# Mutating an antibody Fv against a Uup C-terminal domain-containing protein

A glutamate projects from a target helix into hydrogen bonds with the backbone of the antibody's CDR-H2. It belongs to a largely helical site, rich in acidic and aromatic residues, on the ABC transporter Uup C-terminal domain-containing protein of an Anaerolineae bacterium. All structures and binding outcomes here are predictions, without experimental support.

Target: MSDDLTQAQLYQKLVLAYEELDKKIDALMESVGGHTENMSPRDVQLYRQLAGERDELYNQIKEIEAGWLNDEQ

Starting Fv: VH: QVQLKESGPGLVAPSQSLSITCTVSGFPLIFLDVHWVRQPPGKGLEWLGIIKLAGYKKYDSALMSRLSISKDNSKSQVFLKMNSLQSTDTAMYYCASGRLGSMELPQYWGQGTLVTVSA VL: DVLMTQTPLSLPVSLGDQASISCRSSQILLELYGEDSLEWYLQKPGQSPKLLIYKISNRFSGVPDRFSGSGSGTDFTLKISGVEAEDLGVYYCFQSAFAYYTFGGGTQLEIK

Here is the predicted structure of the unmutated complex.
């Protein structure tokens, strides 16, 4: 699959996945009333998992952008 | 370089709706997150909301029932709508963007547009 | 919502002094986003805000070495070593750790 995608198509997929993780993190915070003190140990573990996955997508997104932005200077 | 410019109505009557347009130039909007921030005269900054690259929107929880953010990538424009205006909505309104490849934070700011809510 | 409380509200200093501005969050900012979640902005009179510090302690491009940020948990500090006249304005902390981003109330730096 990655071998068949253009950089633009891969970028779009990564950004959509990133925003889906954003939505999941926001939903978790809403489920605890927006207050971190209400998070159970399981909620904190889920939050860290989702945030870690989002960070991995962020790094991939930024790697692609860095290749494009070198031509903007 | 990303440039943003707000365009709003200036003076608006209470109970009416506010519409402000943020025009983005110097970089494609499809690669940008755009924030809305306001500042009442003589007071601090208040974050209103964001529209993200793929269209995910977040709003300040206290204002979300009155706010709507949208964009038109082909026109390079982001729109803020706020309903049920009161005098406390008088403020300088800014749009601000994170640069592609750097951060999602409000990094580049427009000059702002003053909106006065008065009878 | 996360509340960001800044102190002091007004900070008069002499040129060359060190200035220290505090920002306190109403909730612990989670460590994974600690560096990403707390920023400092300067708004000079008549201007739009400008980013100074991101991720608690990283200076944005072009920001002088005299600006430094630190903190963790709920307590964050901006320090300015050797205040210059161009540093006048209102400093805001900003949290981006959670869904609803929040500015602090501001601290006005005044030269005396």
């Amino acid at each position: 699959m990655s071998d068949d995608l253009t950089q633009a198509q891969l970028y779009q997929k990564l950004v959509l996945a990133y925003e889906e993780l954003d939505k999941k993190i926001d939903a978790l915070m809403e489920s605890v009333g927006g207050h971190t003190e209400n998070m159970s140990p399981r909620d904190v573990q889920l939050y860290r998992q989702l945030a870690g996955e989002r960070d991995e997508l962020y790094n991939q997104i930024k790697e692609i952008e860095a290749g494009w932005l070198n031509d903007e200077q | 370089q990303v440039q943003l410019k707000e365009s709003g109505p200036g003076l608006v009557a209470p109970s009416q709706s506010l519409s402000i347009t943020c025009t983005v130039s110097g970089f494609p909007l499809i690669f940008l997150d755009v924030h809305w921030v306001r500042q009442p005269p003589g007071k601090g900054l208040e974050w209103l909301g964001i529209i993200k690259l793929a269209g995910y929107k977040k709003y300040d929880s206290a204002l979300m029932s009155r706010l709507s953010i949208s964009k038109d990538n082909s026109k390079s424009q982001v729109f803020l709508k706020m309903n049920s205006l009161q005098s406390t909505d008088t403020a300088m309104y800014y749009c601000a963007s994170g640069r592609l490849g750097s951060m999602e934070l409000p990094q580049y700011w427009g000059q702002g547009t003053l909106v006065t809510v008065s009878a | 919502d996360v509340l960001m409380t800044q102190t002091p509200l007004s900070l008069p200093v002499s040129l060359g002094d060190q200035a220290s501005i505090s920002c306190r969050s109403s909730q612990i900012l989670l460590e994974l986003y600690g560096e990403d979640s707390l920023e400092w902005y300067l708004q000079k009179p008549g201007q739009s805000p400008k980013l100074l510090i991101y991720k608690i302690s990283n200076r944005f491009s072009g920001v002088p070495d005299r600006f430094s940020g630190s903190g963790s948990g709920t307590d964050f500090t901006l320090k300015i070593s050797g205040v210059e006249a161009e540093d006048l304005g209102v400093y805001y902390c900003f949290q981006s750790a959670f869904a609803y981003y929040t500015f602090g109330g501001g601290t006005q730096l005044e030269i005396k």

Numbering is sequential along each chain. Antibody residues are marked VH or VL, and unmarked residues belong to the target. Each trial mutates the working design, initially the starting Fv, and only improvements are carried forward.

## Trial 1: VH Tyr56 to Asp, VL Glu31 to Asp

If the Fv receives these mutations, it is predicted to bind far less strongly. VH Tyr56, in CDR-H2, lies across Glu19, Asp22 and Lys23 and hydrogen-bonds to Asp26, while VL Glu31 has no stable contact. The variant cannot be placed reliably, perhaps because this acidic patch repels aspartate.

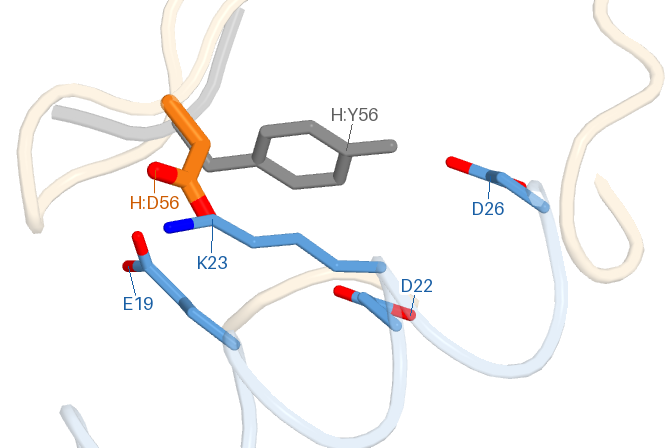
VH Tyr56 to Asp is overlaid on the earlier pose near Glu19, Asp22, Lys23 and Asp26, with the old side chain gray, the new orange and target residues blue. In every panel, a dashed line is a polar contact in that particular model; the description keeps to bonds found in a majority of the models.

## Trial 2: VH Leu53 to Tyr, VH Tyr56 to Gln, VL Ala97 to Met, VL Phe98 to Ser

Computationally, this variant binds very unfavorably compared with the working design. The mutations replace side chains covering Tyr11 and Val15 (VH Leu53), the acidic patch (VH Tyr56), and Met29 and Thr36 (VL Phe98), along with the unengaged VL Ala97. No convincing complex emerges, and no single cause can be assigned.

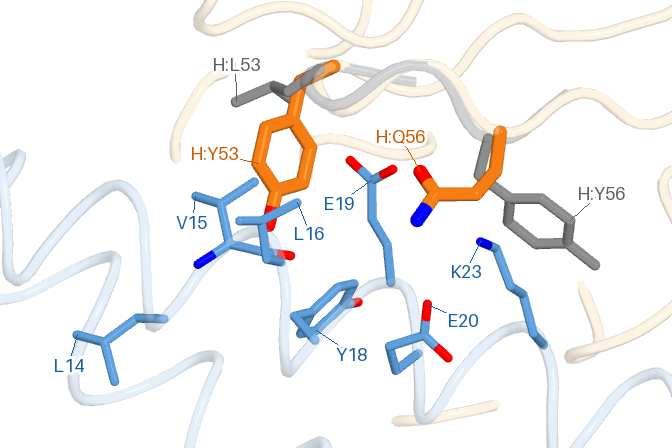
VH Leu53 to Tyr and VH Tyr56 to Gln are overlaid on the earlier pose near Val15, Glu19 and Lys23.

## Trial 3: VH Tyr56 to Phe

With VH Tyr56 to Phe introduced, predicted affinity falls sharply. Only the hydroxyl is removed, yet the binding mode becomes uncertain. This suggests that the ring alone is insufficient and that the hydrogen bond to Asp26 anchors the loop.

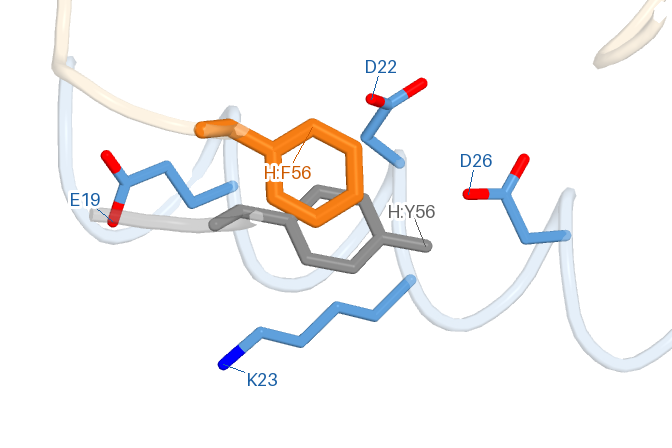
VH Tyr56 to Phe is shown with Glu19, Asp22, Lys23 and Asp26.

## Trial 4: VH Leu53 to Ile

If VH Leu53 becomes Ile, the Fv is expected to bind more strongly. This CDR-H2 residue keeps its Val15 contact and backbone bond to Glu19 but leaves Tyr11. VH Lys52 now rests against Glu19, while VH Glu104 stops packing against Tyr18. The β-branched side chain may seat the loop better, and the mutation is retained.

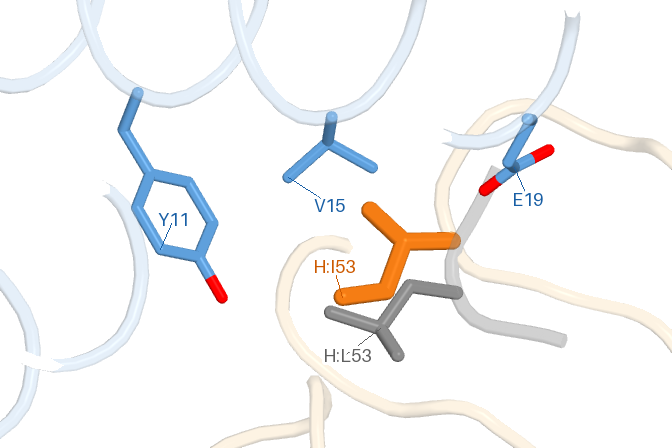
VH Leu53 to Ile is shown with Tyr11, Val15 and Glu19.

## Trial 5: VH Phe31 to Tyr, VL Leu32 to Phe

In the computation, this pair binds favorably compared with the working design. VH Tyr31 preserves the aromatic contacts of CDR-H1 with Tyr11 and Trp68, while VL residue 32, in CDR-L1, shifts from Tyr47 to Ala51. The small alanine may leave room for a ring, but either mutation could supply the gain. Both are retained.

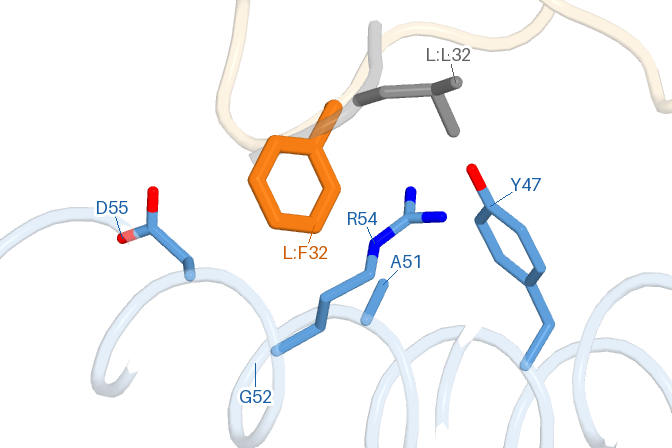
VL Leu32 to Phe is shown with Tyr47, Ala51 and Arg54.

## Trial 6: VH Met103 to Gly

With VH Met103 to Gly introduced, predicted affinity holds about steady. This CDR-H3 position loses its contacts with Tyr18 and Tyr58. In possible compensation, VH Ile53 reaches Tyr11 and VH Lys58 forms a salt bridge with Asp22.

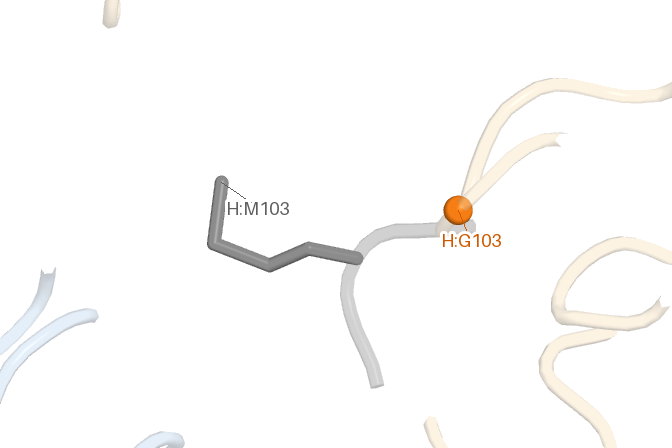
VH Met103 to Gly is shown with the earlier Fv overlaid on the new pose.

## Trial 7: VH Gly55 to Phe, VH Ser102 to Asp, VL Leu30 to Phe, VL Tyr33 to Asn

If mutated this way, the Fv is predicted to bind about as strongly. VH residue 55 loses its backbone bond to Glu19, VH residue 102 its faint contacts, and VL residue 30 its contact with Tyr47. New hydrogen bonds from VL Asn33 to Asp55 and VH Glu104 to Tyr18 may offset these losses.

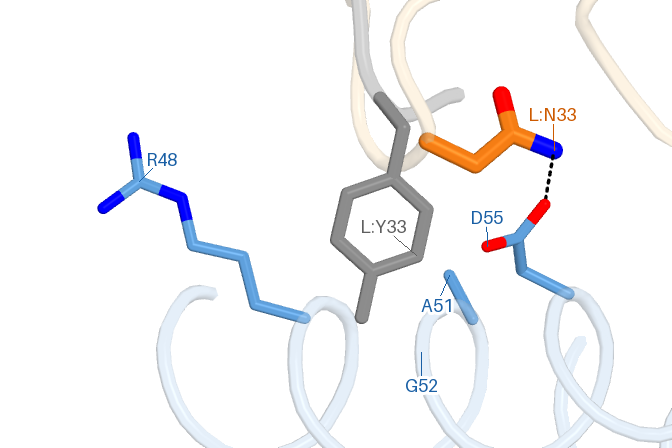
VL Tyr33 to Asn is shown with Ala51, Gly52 and Asp55.

## Trial 8: VH Tyr31 to Asn, VH Gly55 to Ala, VH Gly101 to Ala, VH Glu104 to Arg

Computationally, this variant binds unfavorably compared with the working design. VH Asn31 only grazes Tyr11 and Trp68, VH residue 55 loses its Glu19 bond, and VH Ala54 leaves Leu16. These losses apparently outweigh a salt bridge from VH Arg104 to Asp22 and new hydrogen bonds from VH Ala101 and VH Ser102 to Glu65.

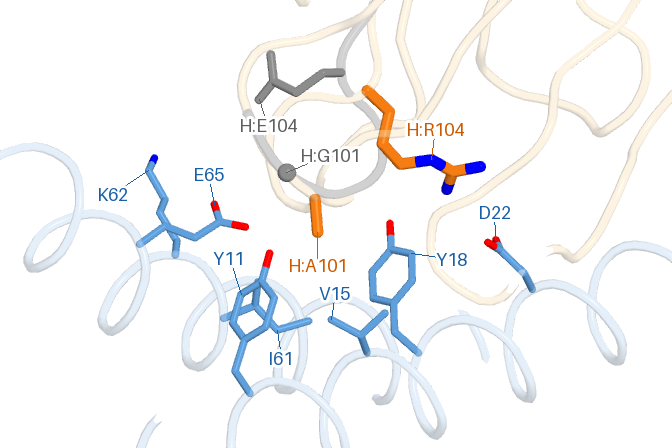
VH Glu104 to Arg and VH Gly101 to Ala are shown with Tyr18, Asp22 and Glu65.

## Trial 9: VL Leu30 to Arg

With VL Leu30 to Arg introduced, modelled affinity is essentially unchanged. Leucine rests against Thr36 and Tyr47, whereas arginine finds no lasting partner, so this CDR-L1 packing seems dispensable here.

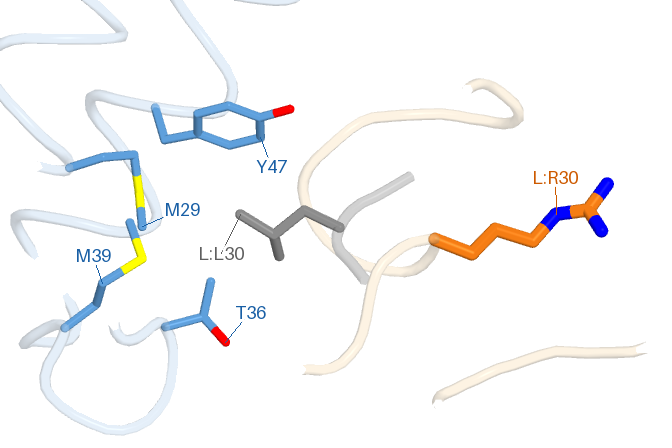
VL Leu30 to Arg is shown with Met29, Thr36 and Tyr47.

## Trial 10: VH Lys52 to Gln, VH Gly101 to Ser

If both mutations are made, the Fv is expected to bind about as strongly. VH residue 52 trades its salt bridge with Asp22 for a hydrogen bond, and VH Lys58 takes over the charge pairing, plausibly cushioning the change. VH Ser101 adds a backbone bond to Glu65, which glycine only brushes.

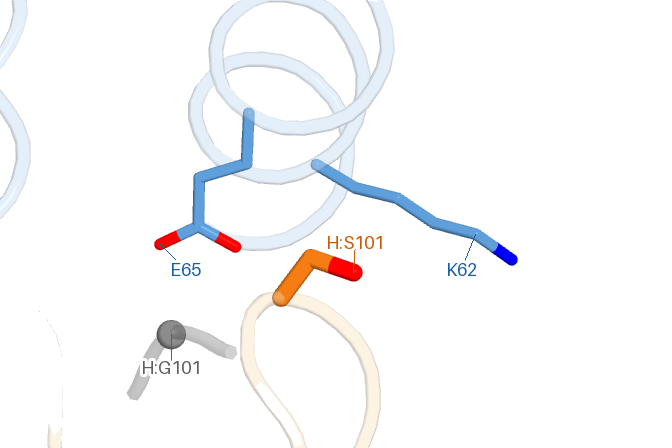
VH Gly101 to Ser is shown near Lys62 and Glu65, with the earlier Fv overlaid on the new pose.

## Trial 11: VH Ala54 to Tyr, VL Leu30 to Trp

In the computation, this pair binds far less favorably than the working design. VH Tyr54 keeps alanine's packing against Val15, Leu16 and Glu19 and bonds to the Gln12 backbone, but VH residues 54 and 55 lose their backbone bonds to Glu19. VL Trp30 disengages, as the tolerated arginine does, so crowding at VH position 54 is the likelier cause, though it is not isolated.

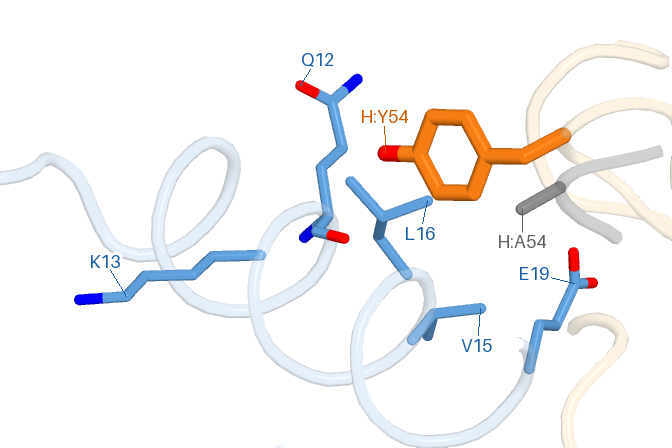
VH Ala54 to Tyr is shown with Gln12, Val15, Leu16 and Glu19.

## Trial 12: VH Gly101 to Ser, VL Phe98 to His

With these mutations introduced, predicted affinity rises. Their own contacts do not explain it: VH Ser101 only skims Tyr58, Lys62 and Glu65, and VL His98, in CDR-L3, meets Met29 and Thr36 more loosely than phenylalanine. The benefit may lie in CDR-L1, where VL Ile28 and VL Glu31 gain backbone bonds to Thr36 and Tyr47, respectively, and VL Phe32 reaches Tyr58. Both mutations are retained.

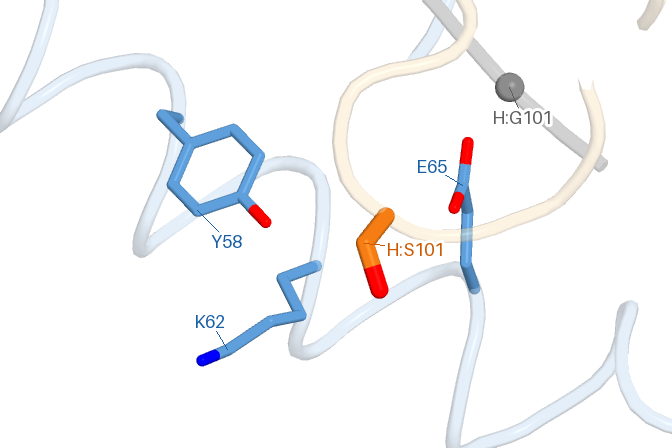
VH Gly101 to Ser is shown near Tyr58, Lys62 and Glu65, with the earlier Fv overlaid on the new pose.

## Trial 13: VH Lys52 to Gln, VL Ala99 to Ile

If given this pair, the Fv is predicted to bind about as strongly. Asp22 again accepts a hydrogen bond from VH Gln52 and pairs with VH Lys58. VL Ile99 extends alanine's Asp26 contact to Glu30, but nonpolar bulk probably offers these carboxylates little.

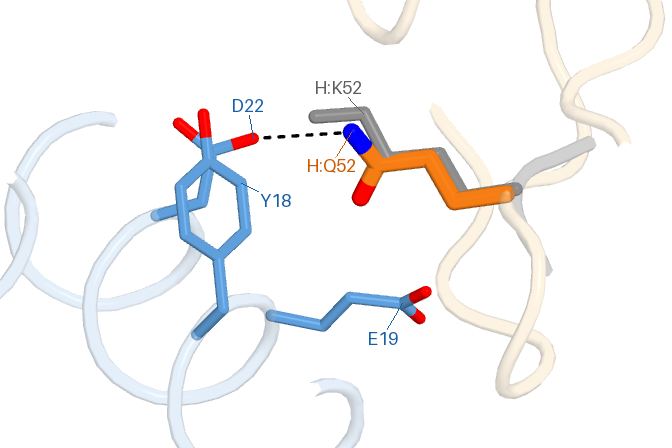
VH Lys52 to Gln is shown with Tyr18, Glu19 and Asp22.

## Trial 14: VH Gly55 to Ile, VH Tyr56 to Phe

Computationally, this variant binds very unfavorably compared with the working design. Both original residues bond to Glu19 through their backbones, and the variant has no dependable placement. Loss of the tyrosine hydroxyl could suffice, as in trial 3, leaving isoleucine's effect unknown.

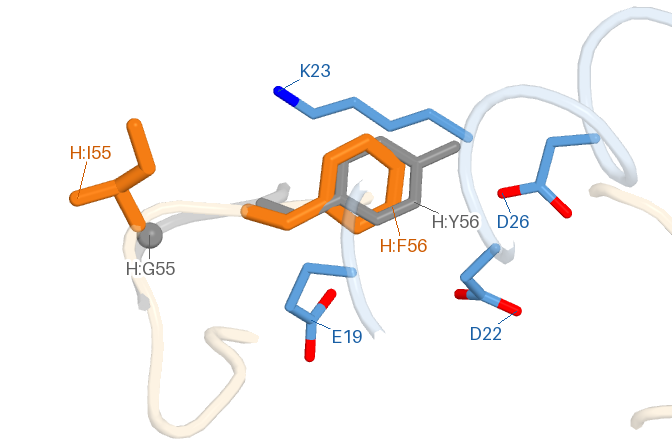
VH Gly55 to Ile and VH Tyr56 to Phe are shown with Glu19, Asp22, Lys23 and Asp26.

## Trial 15: VH Ala54 to Leu, VH Leu100 to Phe

With these larger side chains introduced, modelled affinity falls steeply. VH Leu54 keeps alanine's contacts, and VH Phe100 reaches Tyr18, Tyr58 and Ile61, whereas leucine merely brushes Glu65. However, VL Phe32 leaves Arg54 and Tyr58, and VL Glu31 loses its Tyr47 bond. Bulk at either position may displace CDR-L1.

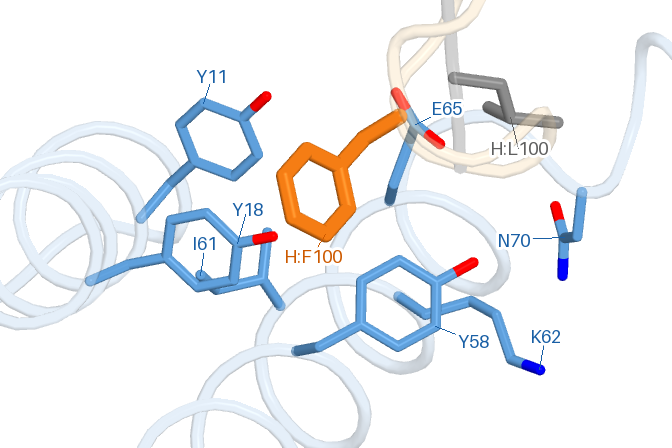
VH Leu100 to Phe is shown with Tyr18, Tyr58, Ile61 and Glu65.

## Trial 16: VH Lys52 to Gln, VH Ser102 to Leu, VH Met103 to Gly, VL Tyr33 to Asn

If these mutations are combined, the Fv is expected to bind more strongly. VH Gln52 and VH Lys58 share Asp22, and the previously unengaged VH positions 102 and 103 lightly touch Tyr58. VL Asn33 preserves tyrosine's hydrogen bonds to Asp55 and Asn59. VH Phe27 gains contact with Asp71 and VH Ile53 with Tyr11, while VL Ile28 loses its Thr36 bond. The overall fit may improve, but no single mutation can be credited. All are retained.

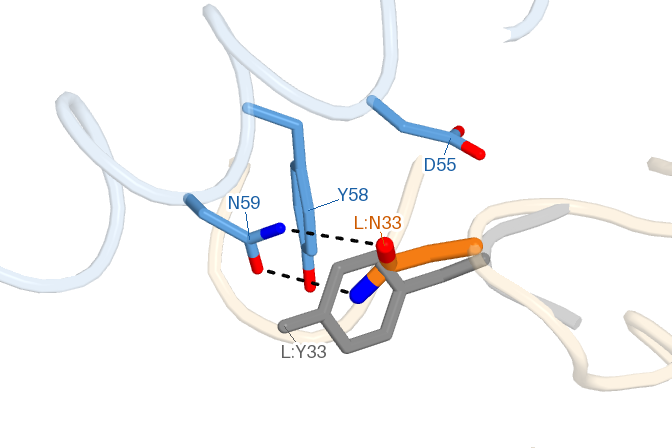
VL Tyr33 to Asn is shown with Asp55, Tyr58 and Asn59.

## The resulting design

Trial 16 gives the best design, predicted to bind far more strongly than the starting Fv. Its VH carries Phe31 to Tyr, Lys52 to Gln, Leu53 to Ile, Gly101 to Ser, Ser102 to Leu and Met103 to Gly. Its VL carries Leu32 to Phe, Tyr33 to Asn and Phe98 to His.

Final Fv: VH: QVQLKESGPGLVAPSQSLSITCTVSGFPLIYLDVHWVRQPPGKGLEWLGIIQIAGYKKYDSALMSRLSISKDNSKSQVFLKMNSLQSTDTAMYYCASGRLSLGELPQYWGQGTLVTVSA VL: DVLMTQTPLSLPVSLGDQASISCRSSQILLEFNGEDSLEWYLQKPGQSPKLLIYKISNRFSGVPDRFSGSGSGTDFTLKISGVEAEDLGVYYCFQSAHAYYTFGGGTQLEIK

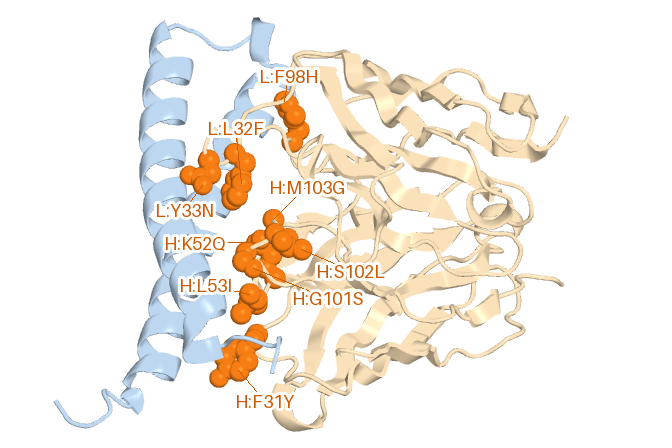
The final complex shows the target in pale blue, the Fv in pale orange and the mutated side chains as orange spheres.

## What the target wants

The predictions favor a CDR-H2 whose backbone grips Glu19, with VH Ile53 against Val15 and small residues at VH positions 54 and 55. VH Tyr56 supplies a hydroxyl for Asp26, VH Lys58 pairs with Asp22 and Asp26, and VH position 52 accepts lysine or glutamine.

Around this core, they favor an aromatic VH residue 31 near Tyr11, VH Ser101 and VH Arg99 at Glu65, VL Phe32 against Tyr58, and a hydrogen-bonding VL residue 33 near Asp55 and Asn59, although none of these is tested alone.

They argue most clearly against replacing VH Tyr56, even with phenylalanine. Bulk at VH position 54 also looks unfavorable, on the evidence of paired mutations, as do new contacts gained at the expense of those made by CDR-H2 or CDR-L1.